# Shaping a minibinder against the regulator of nucleoside diphosphate kinase

A phenylalanine set in a loop, between an alanine and a glycine, is the most distinctive residue of this site on the regulator of nucleoside diphosphate kinase from Chitinophaga. Facing it is a helical minibinder of 93 residues. None of these binders has been made or assayed, and every structure and binding effect is a prediction.

Target sequence: MQKVKHQLVFREDDYEMLTACLNDAQRESAFGAHVMATLKADFKRGIRVSRDEFPADVVRLNSRVKLKEAGNNKVMELVLVMPDEADIKQRKISVMAPVGVALIGFREGQEVMWQVPSGQKTFTIVEVENQD

Starting binder sequence: SEEAENRRIKKEIEEAVDKAADELYNGLDPKELKKIARKVARYLRRLMKKYKDNPELQRFLRRGLRYVKRALRRGIYGYKWNKMVLGEEDEEQ

Backbone model:
Amino acid sequence: MQKVKHQLVFREDDYEMLTACLNDAQRESAFGAHVMATLKADFKRGIRVSRDEFPADVVRLNSRVKLKEAGNNKVMELVLVMPDEADIKQRKISVMAPVGVALIGFREGQEVMWQVPSGQKTFTIVEVENQD
Amino acid sequence: SEEAENRRIKKEIEEAVDKAADELYNGLDPKELKKIARKVARYLRRLMKKYKDNPELQRFLRRGLRYVKRALRRGIYGYKWNKMVLGEEDEEQ
């Protein structure tokens, strides 16, 4: 059985901003080092590309993303943001939260999944809207 | 020396809080999240009593408690976010 690899793609300025955010959090607190290290490792799996090479259909910081849940017609929309901009009323979710980590670097048409209270849920990324 | 002993104690505290932080970050059940947070907070408060005459450890332990409270809040927020966004509203009727 072969492991299917999906290459995560980051725009280089986003990668630098995400890494700086994690480094700042570690400097401010001795606690949570393992969580921070895990997040850094997750982001490091992706390739970094310049702005000119970044595909328009890949989820990045400030992307507006539409997801369709597998097995039904539920569609939901969210915006990936830095942690300090998270706002549930505006459907802005932190890129550092599990949902955000599951989405960033993936592109339209890909399936993503994460754990929710009712079990594992699979979604298809049906639309990525990037400004720039 | 006292400095070496403080470093050893801080490392034990860091490891206990880091384990709880991992569980709070990945946790999905608010009852379990609260249980994890209460357990580590109780541990930290016991150490605050044990080391009440050690200002360096007192400051460190208070920071640990603050971190655990924030980590729990983020875990509960993530749980509520997943339920709301996925259309899994409260079913308590």
């Amino acid at each position: 059985m072969q492991k299917v690899k999906h290459q995560l793609v980051f725009r280089e300025d986003d990668y630098e901003m995400l890494t700086a955010c994690l480094n700042d959090a570690q400097r401010e607190s001795a606690f949570g080092a393992h969580v921070m290290a895990t997040l850094k490792a997750d982001f490091k799996r992706g390739i970094r590309v310049s702005r000119d090479e970044f595909p328009a259909d890949v989820v990045r910081l400030n992307s507006r993303v539409k997801l369709k849940e597998a097995g039904n017609n539920k569609v939901m929309e969210l915006v990936l943001v830095m942690p300090d901009e998270a706002d549930i009323k505006q459907r802005k979710i932190s890129v550092m939260a599990p949902v955000g980590v599951a989405l960033i670097g993936f592109r339209e048409g890909q399936e993503v999944m994460w754990q929710v209270p009712s079990g594992q849920k699979t979604f298809t990324i049906v639309e990525v809207e990037n400004q720039d | 020396s006292e400095e070496a002993e403080n470093r050893r104690i801080k490392k034990e505290i860091e490891e206990a809080v880091d384990k709880a932080a991992d569980e709070l970050y990945n946790g999905l059940d608010p009852k379990e999240l609260k249980k994890i947070a209460r357990k580590v907070a109780r541990y930290l408060r016991r150490l605050m009593k044990k080391y009440k005459d050690n200002p360096e450890l007192q400051r460190f332990l208070r920071r640990g408690l603050r971190y655990v409270k924030r980590a729990l809040r983020r875990g509960i927020y993530g749980y509520k976010w997943n339920k709301m966004v996925l259309g899994e509203e409260d079913e308590e009727q």

That phenylalanine is target F31, which meets I13 and V17 from the binder's first helix and F60 and Y67 from its third. Farther along, the third helix lies against target I88, I93, W114 and V116. Each step mutates the parent sequence, meaning the best binder so far, and is judged against it.

## Step 1: I13M + D18L + L86Q + E88Y

With I13M + D18L + L86Q + E88Y, predicted binding is far weaker. The variant cannot be placed reliably, so only the old contacts offer clues. Binder D18 hydrogen bonds to the backbone of target G32 and A33, which a leucine side chain cannot do. Binder L86 rests on the nonpolar target residues V116 and F123, while I13 meets target F31 and E88 hydrogen bonds to target S118. Disturbing any of these could contribute.

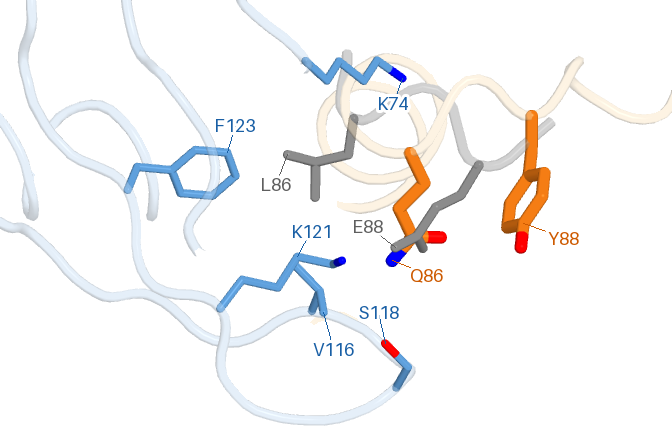
L86Q + E88Y near target K74, V116, S118 and F123, with old side chains gray, new ones orange and target residues blue. Dashes in these pictures mark polar contacts in a single prediction; the text goes by what most predictions agree on, which may be fewer bonds.

## Step 2: W81Q

W81Q is predicted to improve binding greatly. In the third helix, the tryptophan lies against target I88, R91 and I93, and glutamine keeps both isoleucine contacts. Meanwhile binder M84 gains target R91 and I93, and binder V85 gains target W114. Removing the bulky ring plausibly lets this stretch of helix settle more closely. W81Q enters the parent sequence.

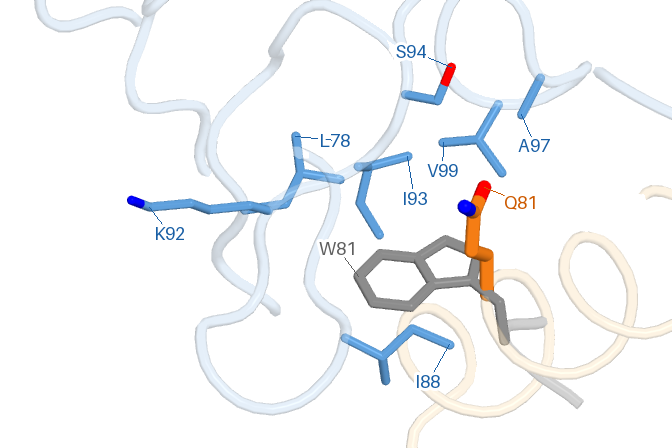
W81Q among target I88, I93, S94 and A97.

## Step 3: I13E + R63Y + Y77F + E91R

The combination I13E + R63Y + Y77F + E91R is computed to be highly unfavorable, and it gives no dependable bound structure. In the parent, I13 contacts target F31, R63 grazes it, and E91 has no lasting partner. Binder Y77 contacts target A86 and I88 and hydrogen bonds to the latter's backbone. A new charge beside F31 or the loss of the tyrosine hydroxyl might matter, but neither is isolated.

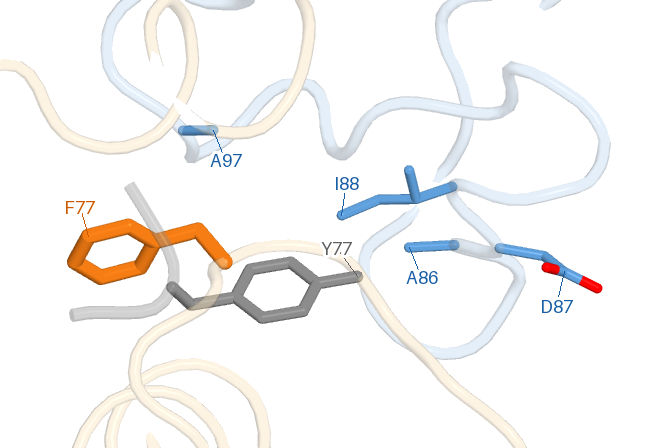
Y77F beside target A86, D87 and I88.

## Step 4: F60I

Predicted affinity is much lower with F60I. Binder F60 reaches from the third helix to target A30 and F31, whereas isoleucine only brushes F31. A shorter, branched side chain apparently cannot replace the flat ring, even though both are hydrophobic.

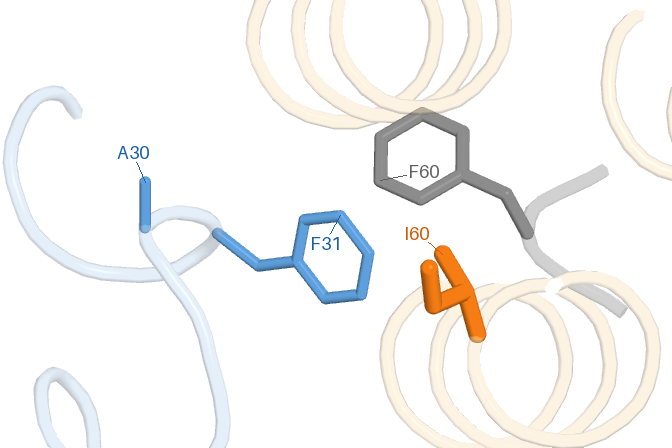
F60I opposite target A30 and F31.

## Step 5: E14N + D22E + K80E + E92I

Together, E14N + D22E + K80E + E92I are predicted to impair binding severely, leaving the binder's position uncertain. In the parent, D22 hydrogen bonds to target H34 and K80 lies against target I88. Binder E14 only skims target A30 and F31, and binder E92 makes no steady contact. These contacts do not single out a cause.

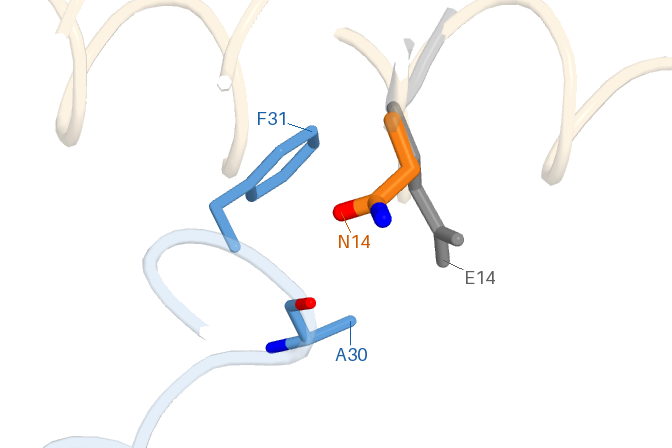
E14N next to target A30 and F31.

## Step 6: N26S + F60I + G64A + Q81G

For N26S + F60I + G64A + Q81G, predicted binding is much weaker, and no trustworthy complex emerges. F60I is already strongly unfavorable alone and may be explanation enough. Q81G also removes the side chain that meets target I88 and I93, while G64A adds a methyl group near target F31. Binder N26 has no consistent contact to lose.

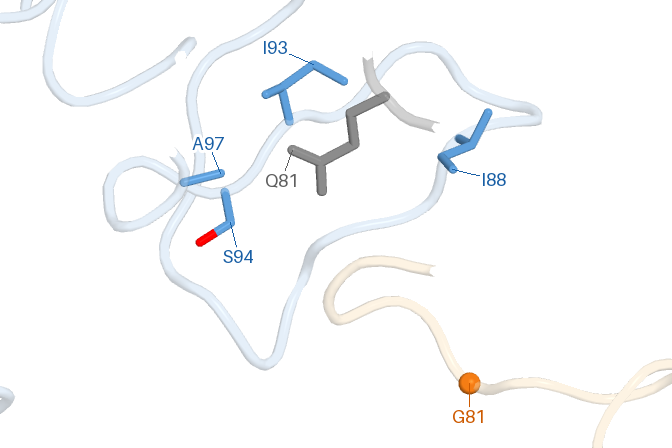
Q81G near target I88, I93 and A97, with the variant laid onto the parent's pose.

## Step 7: I13W + D18Q + N82L + E92D

I13W + D18Q + N82L + E92D is computed to be very unfavorable, with no reliable placement on the target. Leucine cannot reproduce a side-chain hydrogen bond from binder N82 to target W114. Tryptophan adds bulk where I13 meets target F31, and glutamine changes the length and charge of the residue bonded to the backbone of target G32 and A33. Their separate effects are unknown.

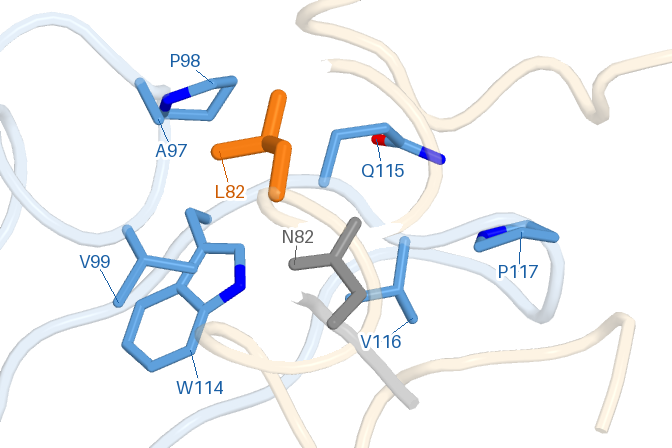
N82L near target W114, V116 and P117, with the variant laid onto the parent's pose.

## Step 8: F60K

F60K lowers predicted affinity sharply. The ring that covers target A30 and F31 becomes a flexible, charged chain, and this single mutation leaves the binder without a well-defined position. Read with step 4, it suggests that this patch prefers an aromatic face to either an aliphatic or a charged side chain.

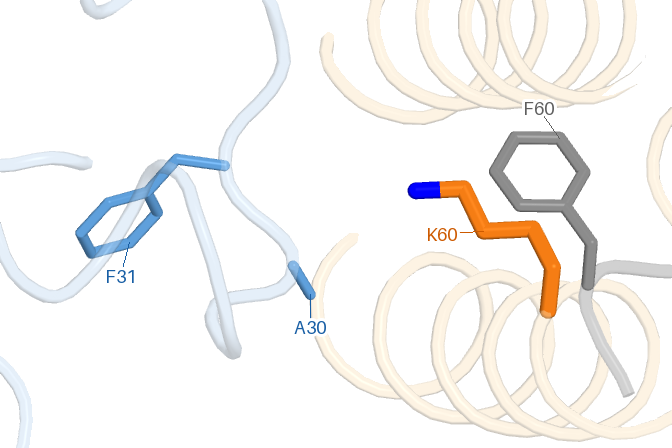
F60K opposite target A30 and F31.

## Step 9: G78H

With G78H, predicted binding is stronger. Glycine at this third-helix position makes no steady contact, but histidine reaches target A97 and P98. Its ring probably fills unused space against that nonpolar loop, and replacing glycine may also steady the helix. The parent sequence now carries W81Q + G78H.

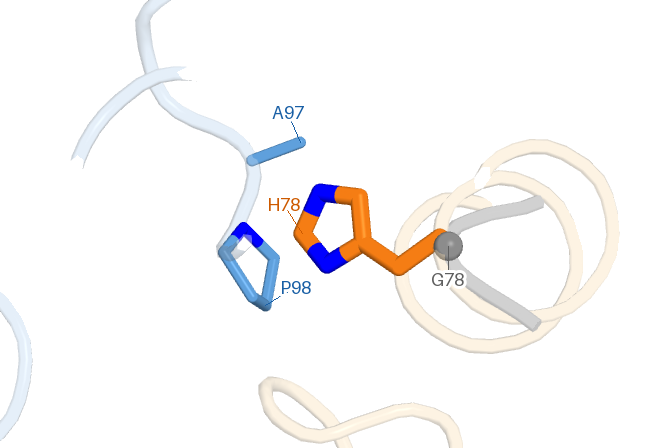
G78H beside target A97 and P98.

## Step 10: E14D + V17I + L86K + G87A

E14D + V17I + L86K + G87A is predicted to impair binding heavily, and the bound arrangement becomes uncertain. In the current parent, E14 and V17 both contact target F31, and G87 passes close to target K74 and M76. L86K puts a charge where leucine covers target V116 and F123, which makes it a reasonable suspect, though an unproven one.

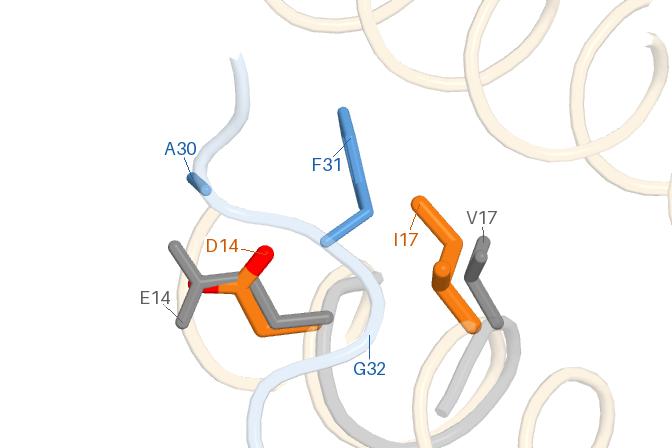
E14D + V17I near target A30, F31 and G32, with the variant laid onto the parent's pose.

## Step 11: D22E

D22E leaves predicted affinity essentially unchanged. The longer acid keeps the hydrogen bond from the first helix to target H34 and adds contact with target V35, to no evident benefit. The parent keeps D22, and this mutation alone is unlikely to explain step 5.

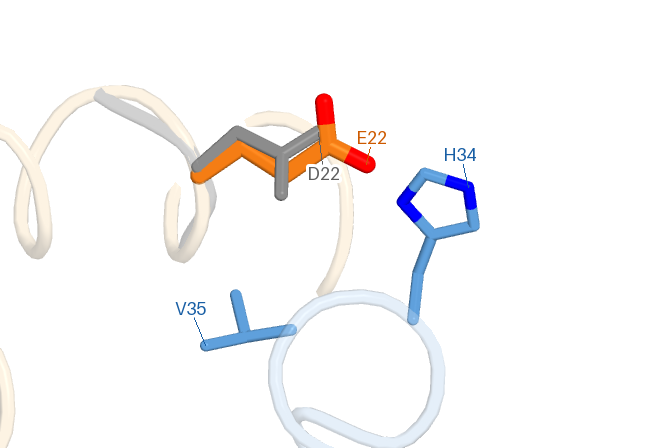
D22E next to target H34 and V35.

## Step 12: E14I

E14I is computed to be about neutral. Glutamate and isoleucine both lie against target F31, so the carbon portion of either side chain seems to serve. The parent sequence stays as it is.

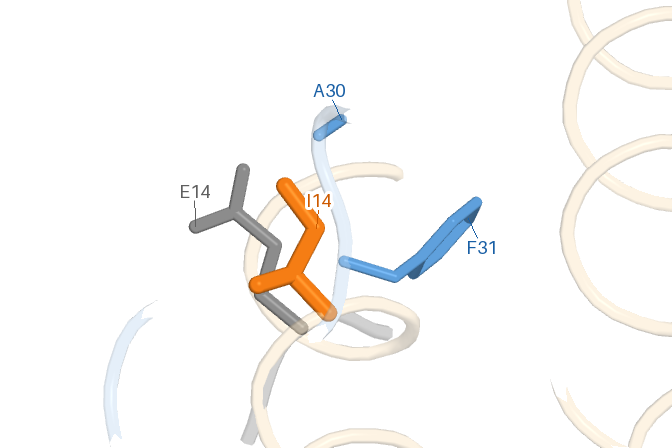
E14I next to target A30 and F31.

## Step 13: E14I + N26P + R63E + N82S

Predicted affinity is higher with E14I + N26P + R63E + N82S. Binder position 14 still contacts target F31, while positions 26 and 63 remain at the fringes of target P98 and F31, respectively. Binder S82 keeps the contacts with target V116 and P117 but lacks the asparagine's hydrogen bond to W114.

These contacts do not explain the gain. Since E14I alone is neutral, the benefit presumably involves at least one of the others. All four join the parent sequence.

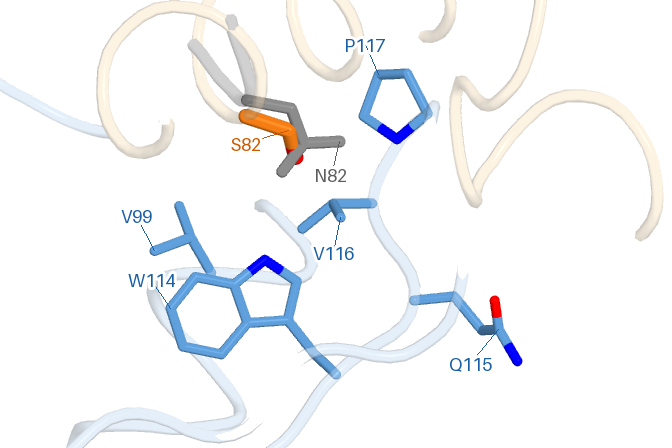
N82S among target W114, V116 and P117.

## Step 14: G87E

G87E makes predicted binding far weaker. Binder G87, just beyond the third helix, lightly contacts target K74 and M76, while glutamate finds no steady partner. Binder E88 gains a salt bridge to target R91 and E89 meets target K74, but S82 loses target V116. The tail appears to rearrange, perhaps because glycine permits a backbone shape that glutamate does not. A new salt bridge is thus no guarantee of a better design.

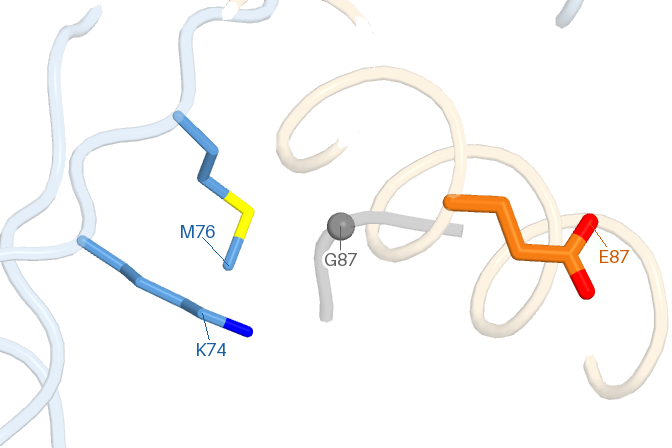
G87E near target K74 and M76.

## Step 15: D18R + F60W + K80Q + Q81R

The set D18R + F60W + K80Q + Q81R is computed to be strongly unfavorable and yields no credible complex. D18R reverses the charge facing the backbone of target G32 and A33, and F60W enlarges the ring against target A30 and F31. The other two alter side chains that meet target I88. Crowding or lost hydrogen bonds could be responsible.

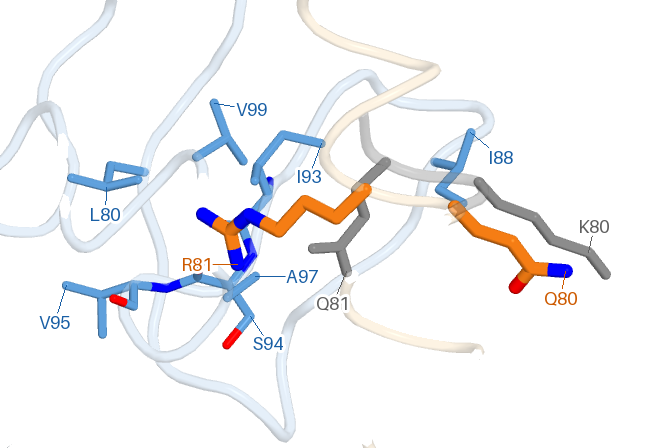
Q81R + K80Q near target I88, I93 and A97, with the variant laid onto the parent's pose.

## Step 16: D22S + Y25W + R70E + K80R

With D22S + Y25W + R70E + K80R, predicted binding stays about level. Binder W25 retains the tyrosine's contacts with target V35, L39 and P98 and a hydrogen bond to the M96 backbone, and it adds A97 and V101. Binder S22 loses the hydrogen bond to target H34. Binder R80 still meets target I88, and E70 gives up a glancing contact with target S29. Gains and losses may cancel, and none of the four is kept.

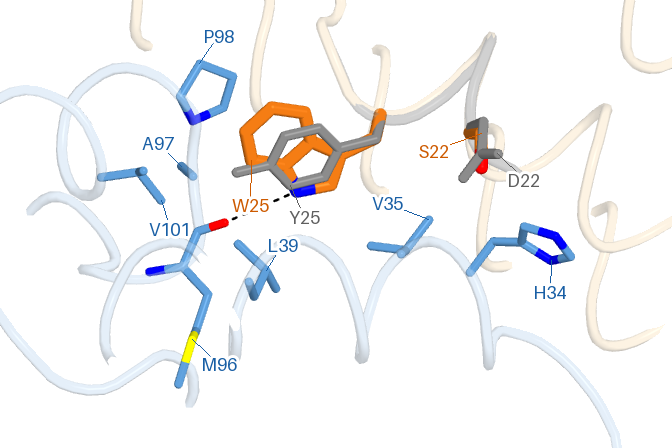
Y25W + D22S among target H34, V35, L39, M96 and P98.

## Step 17: K80G

K80G has little effect on predicted affinity. Lysine lies along target I88, which glycine scarcely reaches. That contact seems dispensable, possibly because binder Q81 and M84 also cover the same isoleucine. The parent retains K80.

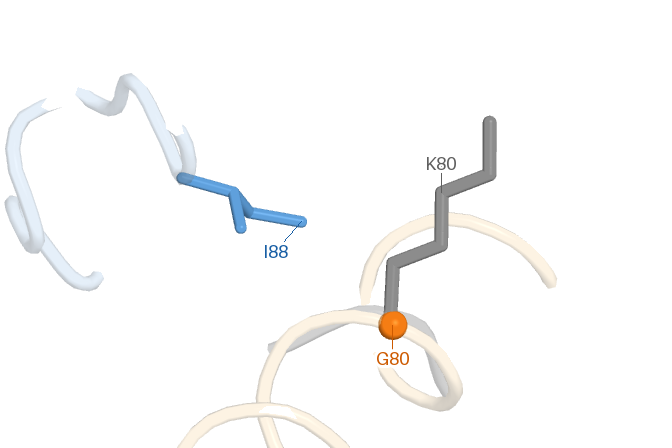
K80G beside target I88.

## Step 18: I13E + I14L + P26T + F60H

I13E + I14L + P26T + F60H is predicted to impair binding. Binder E13, L14 and H60 all still contact target F31. Contact with target A30 passes from position 60 to position 14, binder T26 stays marginal to target P98, and binder S82 loses target V116. The decline is milder than with F60I or F60K, perhaps because histidine preserves a flat ring, although the parent and accompanying mutations differ.

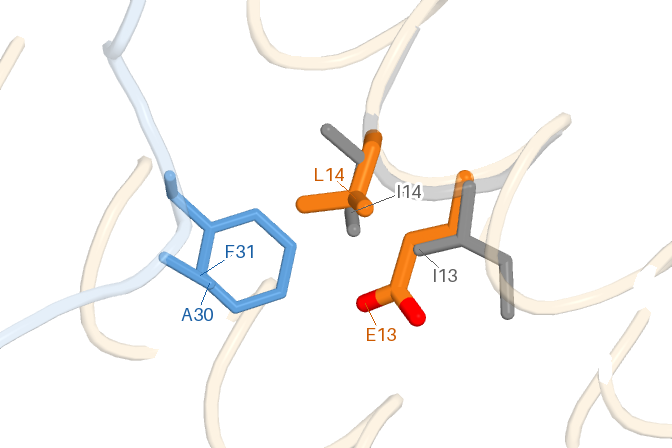
I14L + I13E next to target A30 and F31.

## The best design and what the target wants

The best design comes from step 13 and carries E14I + N26P + R63E + G78H + W81Q + N82S. Its predicted binding is far stronger than that of the start, and its interface is modelled with confidence.

Final binder sequence: SEEAENRRIKKEIIEAVDKAADELYPGLDPKELKKIARKVARYLRRLMKKYKDNPELQRFLREGLRYVKRALRRGIYHYKQSKMVLGEEDEEQ

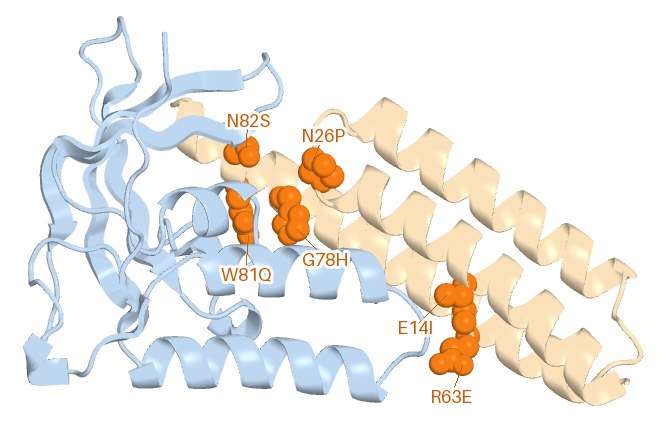
The whole final complex, with the target pale blue, the binder pale orange and side chains that differ from the start as orange spheres.

The predictions favor a largely nonpolar enclosure for target F31, built from binder I13, I14, V17, F60 and Y67. Phenylalanine at 60 has the clearest support, while position 14 accepts glutamate too. Nearby, binder D18 hydrogen bonds to the target backbone, and every variant replacing it fares badly, though always with other mutations. Either acid at binder position 22 can engage target H34, and a ring able to hydrogen bond suits position 25, against target V35, M96 and P98.

Along the third helix, the predictions favor histidine over glycine at 78, facing target A97 and P98, and glutamine over tryptophan at 81, facing target I88 and I93. Nonpolar binder M84, V85 and L86 cover target I93, W114, V116 and F123. Serine suffices at binder position 82, and position 80 can do without a side chain. The clearest choices to avoid are isoleucine or lysine at 60, tryptophan at 81, and glutamate in place of the glycine at 87.